Mutating a minibinder against a DUF2283 protein

The target is a DUF2283 domain-containing protein from Methanobacterium: MDKTFKMDKDYDVQNDVLYLRIKDDYKYKESIEIEDNIIVDLDVNYRPVALEIVEATSILDVSKFSLKKLIKWDMYIKIDEDSIRINASFIVPVRHRKVEKPITAKTMNDINLPNMQTHYDLATA

The starting binder is a helical minibinder of 85 residues: GQRERSRLFAAAHAAGGPNAEEYGRQIRVYYSRVGKYVKRRREALERAGRPLSEADFDQAFDEAVAEYDVPPADVPVLRALVRAR

The site is a set of target strands and adjoining loops. It is rich in acidic residues, including Asp10, Glu30, Glu33, Asp41 and Glu52, interspersed with nonpolar and aromatic ones such as Tyr19, Tyr28, Ile39 and Val54. The binder meets it mainly with its first two helices.

All structures and effects on binding described here are computed, not measured. Each design adds binder mutations to the best sequence so far, called the parent. Below, target residues are always labelled as such, and all others belong to the binder.

Ser32Ala/Val77Ile is predicted to improve binding. In helix 2, Ser32 hydrogen-bonds to target Asn37 and rests against target Val54. Alanine gives up the bond but keeps the nonpolar contact, and it generally suits a helix better. Position 77, in helix 4, has no lasting contact with the target before or after. Either mutation could be responsible, and both are carried forward as the new parent.

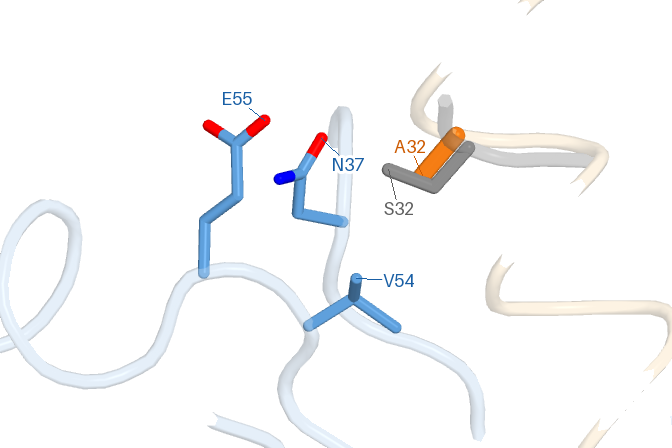
Ser32Ala beside target Asn37, Val54 and Glu55, with the old side chain in gray, the new one in orange and target residues in blue. Dashes in these pictures mark polar contacts in a single prediction; the text goes by what most predictions agree on, which may be fewer bonds.

In the model, Phe9Ile/Arg25Tyr renders the binder far less sticky toward the target. In the parent, Phe9 of helix 1 lies against target Ser31 and Ile39, while Arg25 of helix 2 forms a salt bridge with target Asp10. The mutations remove a ring from one position and a charge from the other. The variant cannot be placed reliably on the target, so its contacts are unknown.

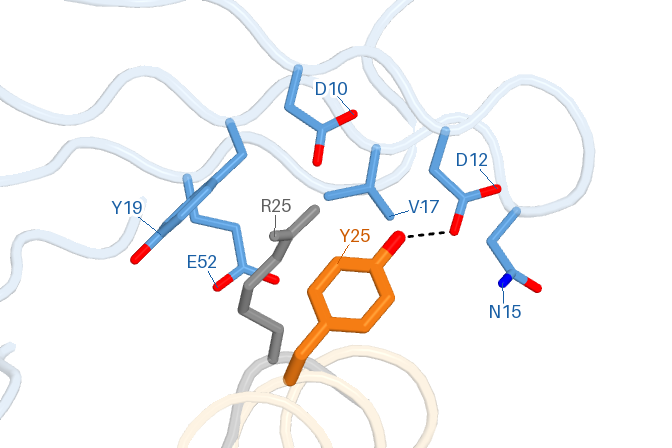
Arg25Tyr with nearby target residues, including Asp10, Tyr19 and Glu52.

In silico, the Arg5Lys/Tyr31His variant's affinity declines sharply relative to the parent. Both positions engage target Glu33, from helices 1 and 2 respectively. Lysine preserves the salt bridge of Arg5, but the shorter histidine hardly reaches the glutamate that Tyr31 both leaned on and hydrogen-bonded. That loss is the more visible explanation, although the lysine may contribute.

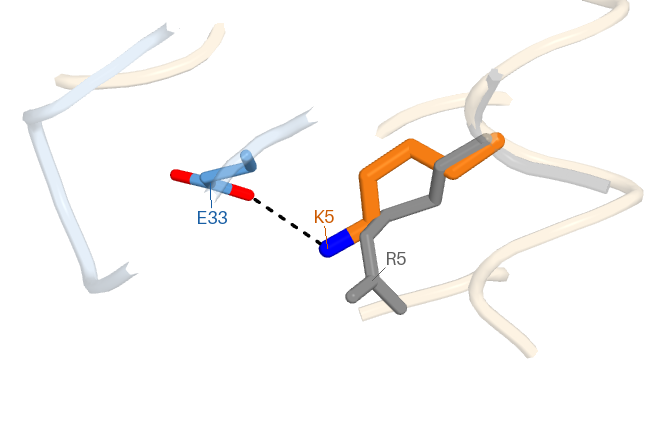
Arg5Lys beside target Glu33.

As a result of His13Phe/Arg28His, predicted affinity is essentially neither gained nor lost. Phenylalanine takes over the contact between His13, in helix 1, and target Tyr28. In helix 2, His28 lacks arginine's salt bridges to target Asp41 and Glu52, but it still touches target Ile39 and hydrogen-bonds to target Ser31 and Glu52, which may compensate. The parent is kept.

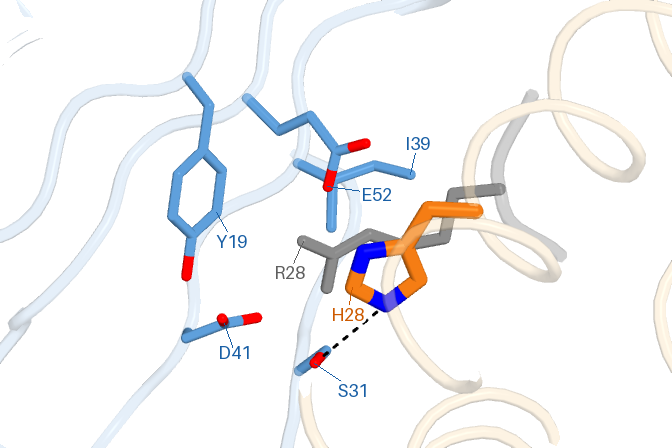
Arg28His among target Ser31, Ile39, Asp41 and Glu52.

The binder bearing Tyr31Lys/Arg33Tyr is predicted to stick to the target less well than the parent. Lys31 replaces the tyrosine's packing and hydrogen bond at target Glu33 with a salt bridge. Further along helix 2, Arg33 hydrogen-bonds to target Asn15, whereas Tyr33 bonds to that residue's backbone and covers target Val54 and Glu55. Phe9, Glu21 and Arg25 each lose some packing, and these losses, with that of the ring at 31, may outweigh the gains.

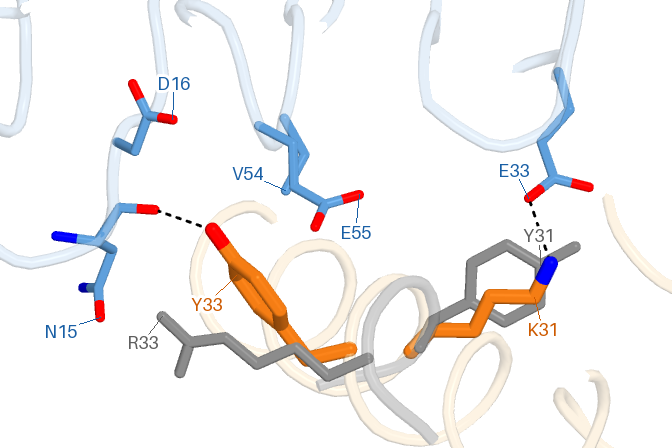
Arg33Tyr and Tyr31Lys with target Asn15, Glu33, Val54 and Glu55.

Ser6Gly/Glu21Leu is predicted to impair binding severely. Ser6, in helix 1, hydrogen-bonds to target Glu30 and the backbone of target Ser31. Glu21, in helix 2, pairs with target Arg21 and hydrogen-bonds to target Tyr26. Neither replacement has a polar side chain, and both only graze the target. Glycine may also loosen the helix.

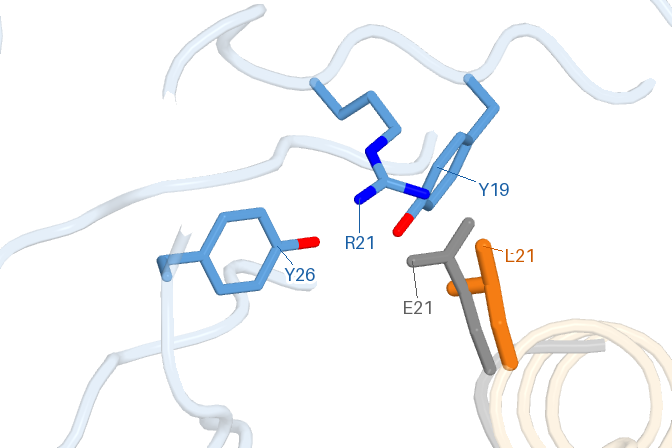
Glu21Leu near target Tyr19, Arg21 and Tyr26.

His13Tyr/Lys36Arg is expected to make the binder less sticky. Tyr13 sits against target Tyr28 as histidine does, and Arg36, in helix 2, retains lysine's salt bridge with target Glu55. These nearly unchanged contacts do not explain the decline.

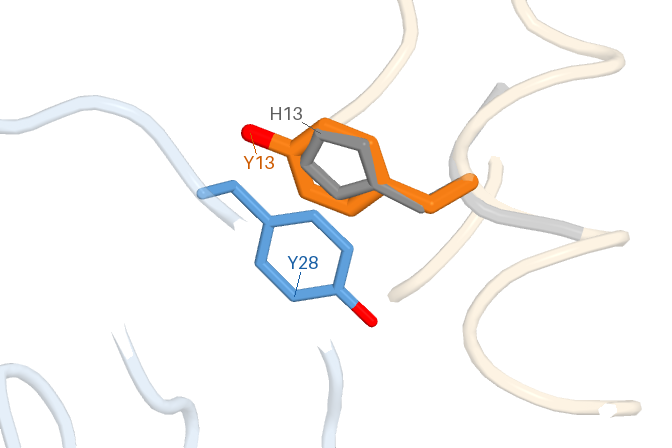
His13Tyr beside target Tyr28.

The computed affinity of the Phe9Leu/Arg28Asp variant falls below the parent's. Leu9 touches target Glu33 instead of target Ser31 and Ile39. Asp28 forfeits arginine's salt bridges and brings a negative charge close to target Glu52, where repulsion is likely. Ser6 also loses its hydrogen bonds, a reminder that mutations can disturb positions left unchanged.

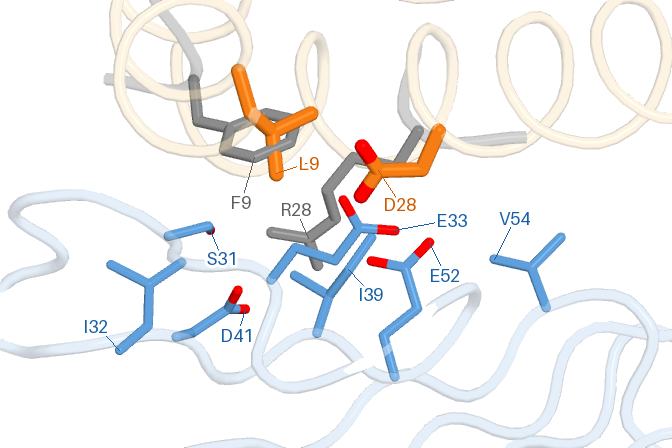
Arg28Asp and Phe9Leu with target Ser31, Glu33, Ile39, Asp41 and Glu52.

With Arg5Val/Phe9Tyr, a great deal of predicted affinity is lost. Valine, short and uncharged, cannot replace the salt bridge from Arg5 to target Glu33. Tyr9 stays against target Ser31 but leaves target Ile39, perhaps because its hydroxyl needs a more polar setting. New contacts from Gln2 to target Ile32 and Glu33 apparently do not make up the difference.

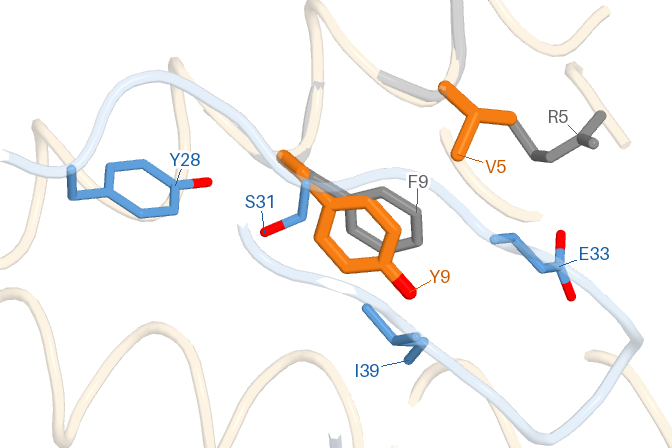
Phe9Tyr and Arg5Val with target Tyr28, Ser31, Glu33 and Ile39.

The binder bearing Val29Thr/Lys36Ser is modelled as sticking better than the parent. In helix 2, threonine keeps valine's branched shape and its contact with target Asn15, and also reaches target Val17. Ser36 trades a salt bridge with target Glu55 for a hydrogen bond to target Asn37. Elsewhere, Gln2 and Tyr31 gain contacts while Phe9, Ala10 and Glu21 lose some, so the benefit may lie in a subtly different fit. This design becomes the parent.

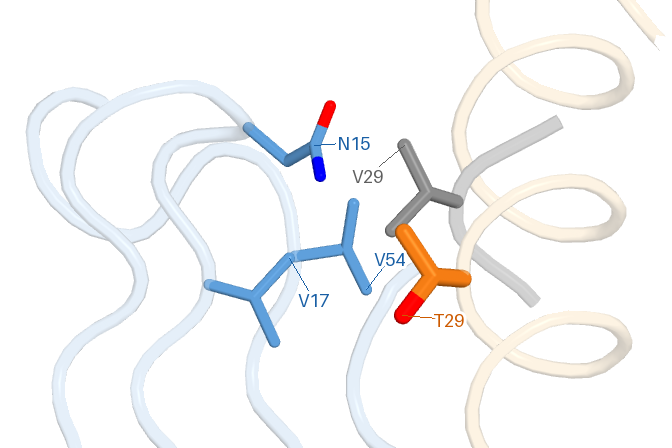
Val29Thr beside target Asn15, Val17 and Val54.

Arg28Pro/Arg33Met is expected to weaken binding greatly. Proline removes the salt bridges to target Asp41 and Glu52 and, lacking a backbone amide hydrogen, may distort helix 2. The binder docks differently, with Pro28 on target Val54 and Met33 on target Tyr19, Tyr28 and Asp41, in place of arginine's bond to target Asn15.

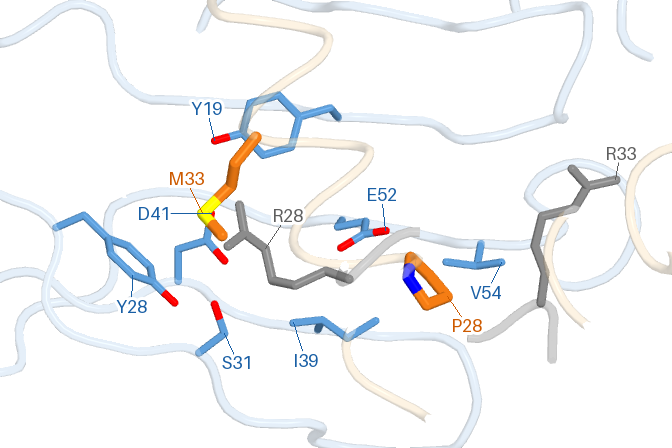
Arg28Pro and Arg33Met with target Tyr19, Tyr28, Asp41, Glu52 and Val54.

Ser6His/Ala10Leu renders the modelled binder much less sticky. In the parent, Ser6 bonds to target Glu30 and Ser31, and Ala10, a helical turn away, skims the surface. Neither larger replacement holds a contact, the binder shifts, and Gln2 loses its grip. This face of helix 1 may lie too close to the target to accept the added bulk.

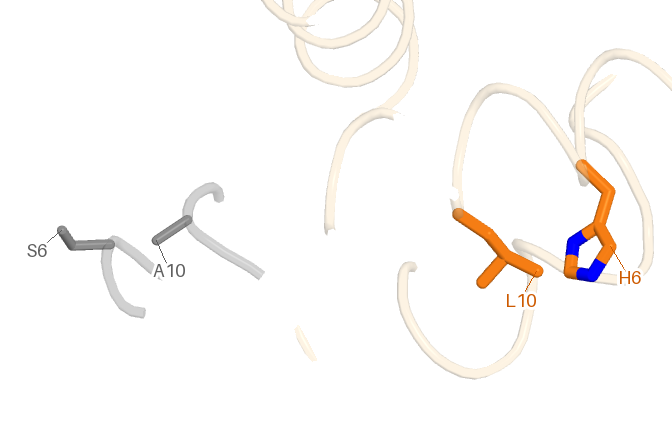
Ser6His and Ala10Leu, with the parent laid onto the variant's pose and no target residue near enough to draw.

In silico, affinity declines for Arg3Tyr/Ala32Leu. Near the start of helix 1, Tyr3 touches target Ile111 as arginine does. Leu32 extends alanine's contact with target Val54 to target Asn37, Ile38 and Ile39, but Ser36 loses its hydrogen bond and Thr29 leaves target Asn15. Leucine may be crowding its neighbours, so more contact need not mean a better fit.

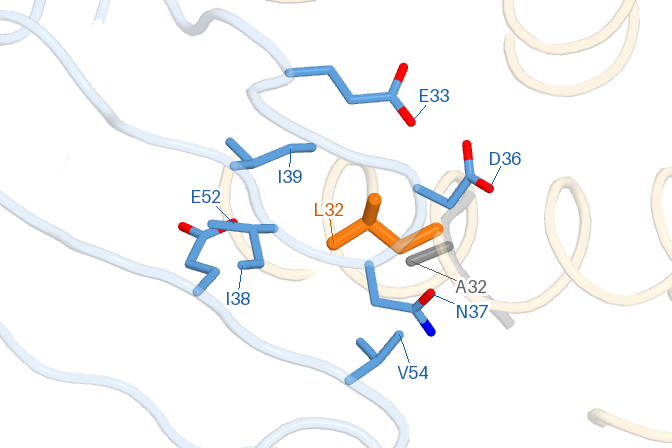
Ala32Leu among target Asn37, Ile38, Ile39 and Val54.

As a result of Gln2Glu/Glu21Gln, computed affinity is lost. In helix 1, Glu2 keeps glutamine's contacts with target Ile32 and the backbone of target Glu33, but not with target Ile111. Gln21 hydrogen-bonds to target Tyr26, which Glu21 only brushes in this parent. A negative charge at position 2 may suit the acidic surroundings poorly, though the mutations are not tested separately.

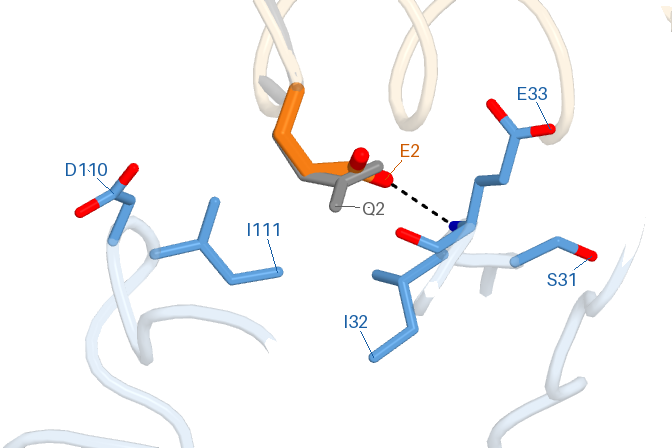
Gln2Glu near target Ile32, Glu33, Asp110 and Ile111.

The binder bearing Phe9Gln/Arg25Trp is expected to stick far worse than the parent. Glutamine removes the ring that rests on target Ser31, and bulky, neutral tryptophan cannot form arginine's salt bridge with target Asp10. As with the earlier design that changes both positions, no dependable complex emerges, leaving no new contacts to interpret.

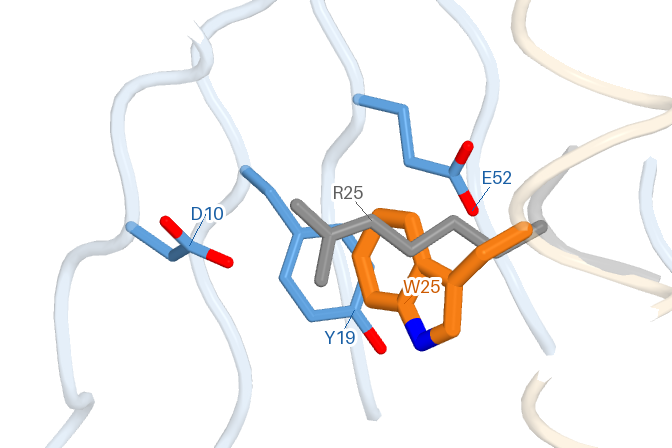
Arg25Trp, with the variant laid onto the parent's pose, near target Asp10, Tyr19 and Glu52.

Tyr30Asn/Arg33Tyr is predicted to strengthen binding, and both mutations are kept. Position 30, in helix 2, makes no persistent contact in either form. Tyr33 replaces arginine's bond to target Asn15 with one to its backbone and lays a ring against target Val54 and Glu55. That packing is a plausible source of the gain, even though Arg40 loses a salt bridge to target Glu55. However, Tyr33 makes the same contacts in the poorer Tyr31Lys/Arg33Tyr design, so the partner mutation or the parent seems to matter.

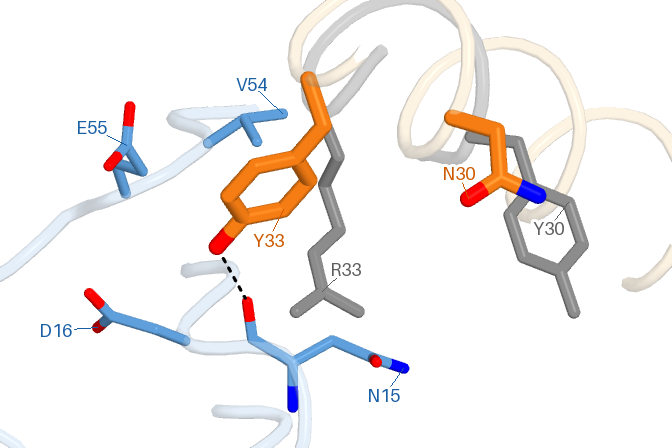
Arg33Tyr and Tyr30Asn with target Asn15, Asp16, Val54 and Glu55.

The best design overall, predicted to bind far better than the start, carries Val29Thr/Tyr30Asn/Ser32Ala/Arg33Tyr/Lys36Ser/Val77Ile: GQRERSRLFAAAHAAGGPNAEEYGRQIRTNYAYVGSYVKRRREALERAGRPLSEADFDQAFDEAVAEYDVPPADVPILRALVRAR

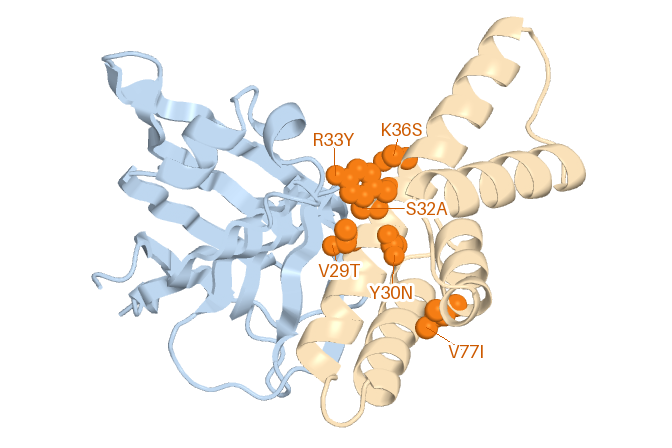
The whole final complex, with the target in pale blue, the binder in pale orange and side chains that differ from the start as orange spheres.

Against this target, the predictions favor a binder that answers the acidic surface with well-placed positive charges. In the confidently modelled final interface, Arg5 pairs with target Glu33, Arg25 with target Asp10, Arg28 with target Asp41 and Glu52, and Lys39 and Arg85 with target Asp36. Glu21 supplies the opposite charge for target Arg21. Histidine appears tolerable at 28, at least alongside Phe13.

They also favor small side chains where the helices approach the target: Ser6 and Ser36 for hydrogen bonds, and Thr29 and Ala32 for packing. Rings at Phe9, His13, Tyr31 and Tyr33 cover the surface, while Gln2 and Arg3 hold the start of helix 1 against target Ile111.

Because the mutations come in pairs, preferences at single positions remain inferences. With that caution, the predictions favor avoiding acids at 2 and 28, proline at 28, bulk at 6, 10 and 32, and aromatic residues at 25, and leaving Arg5, Ser6, Phe9 and Tyr31 in place.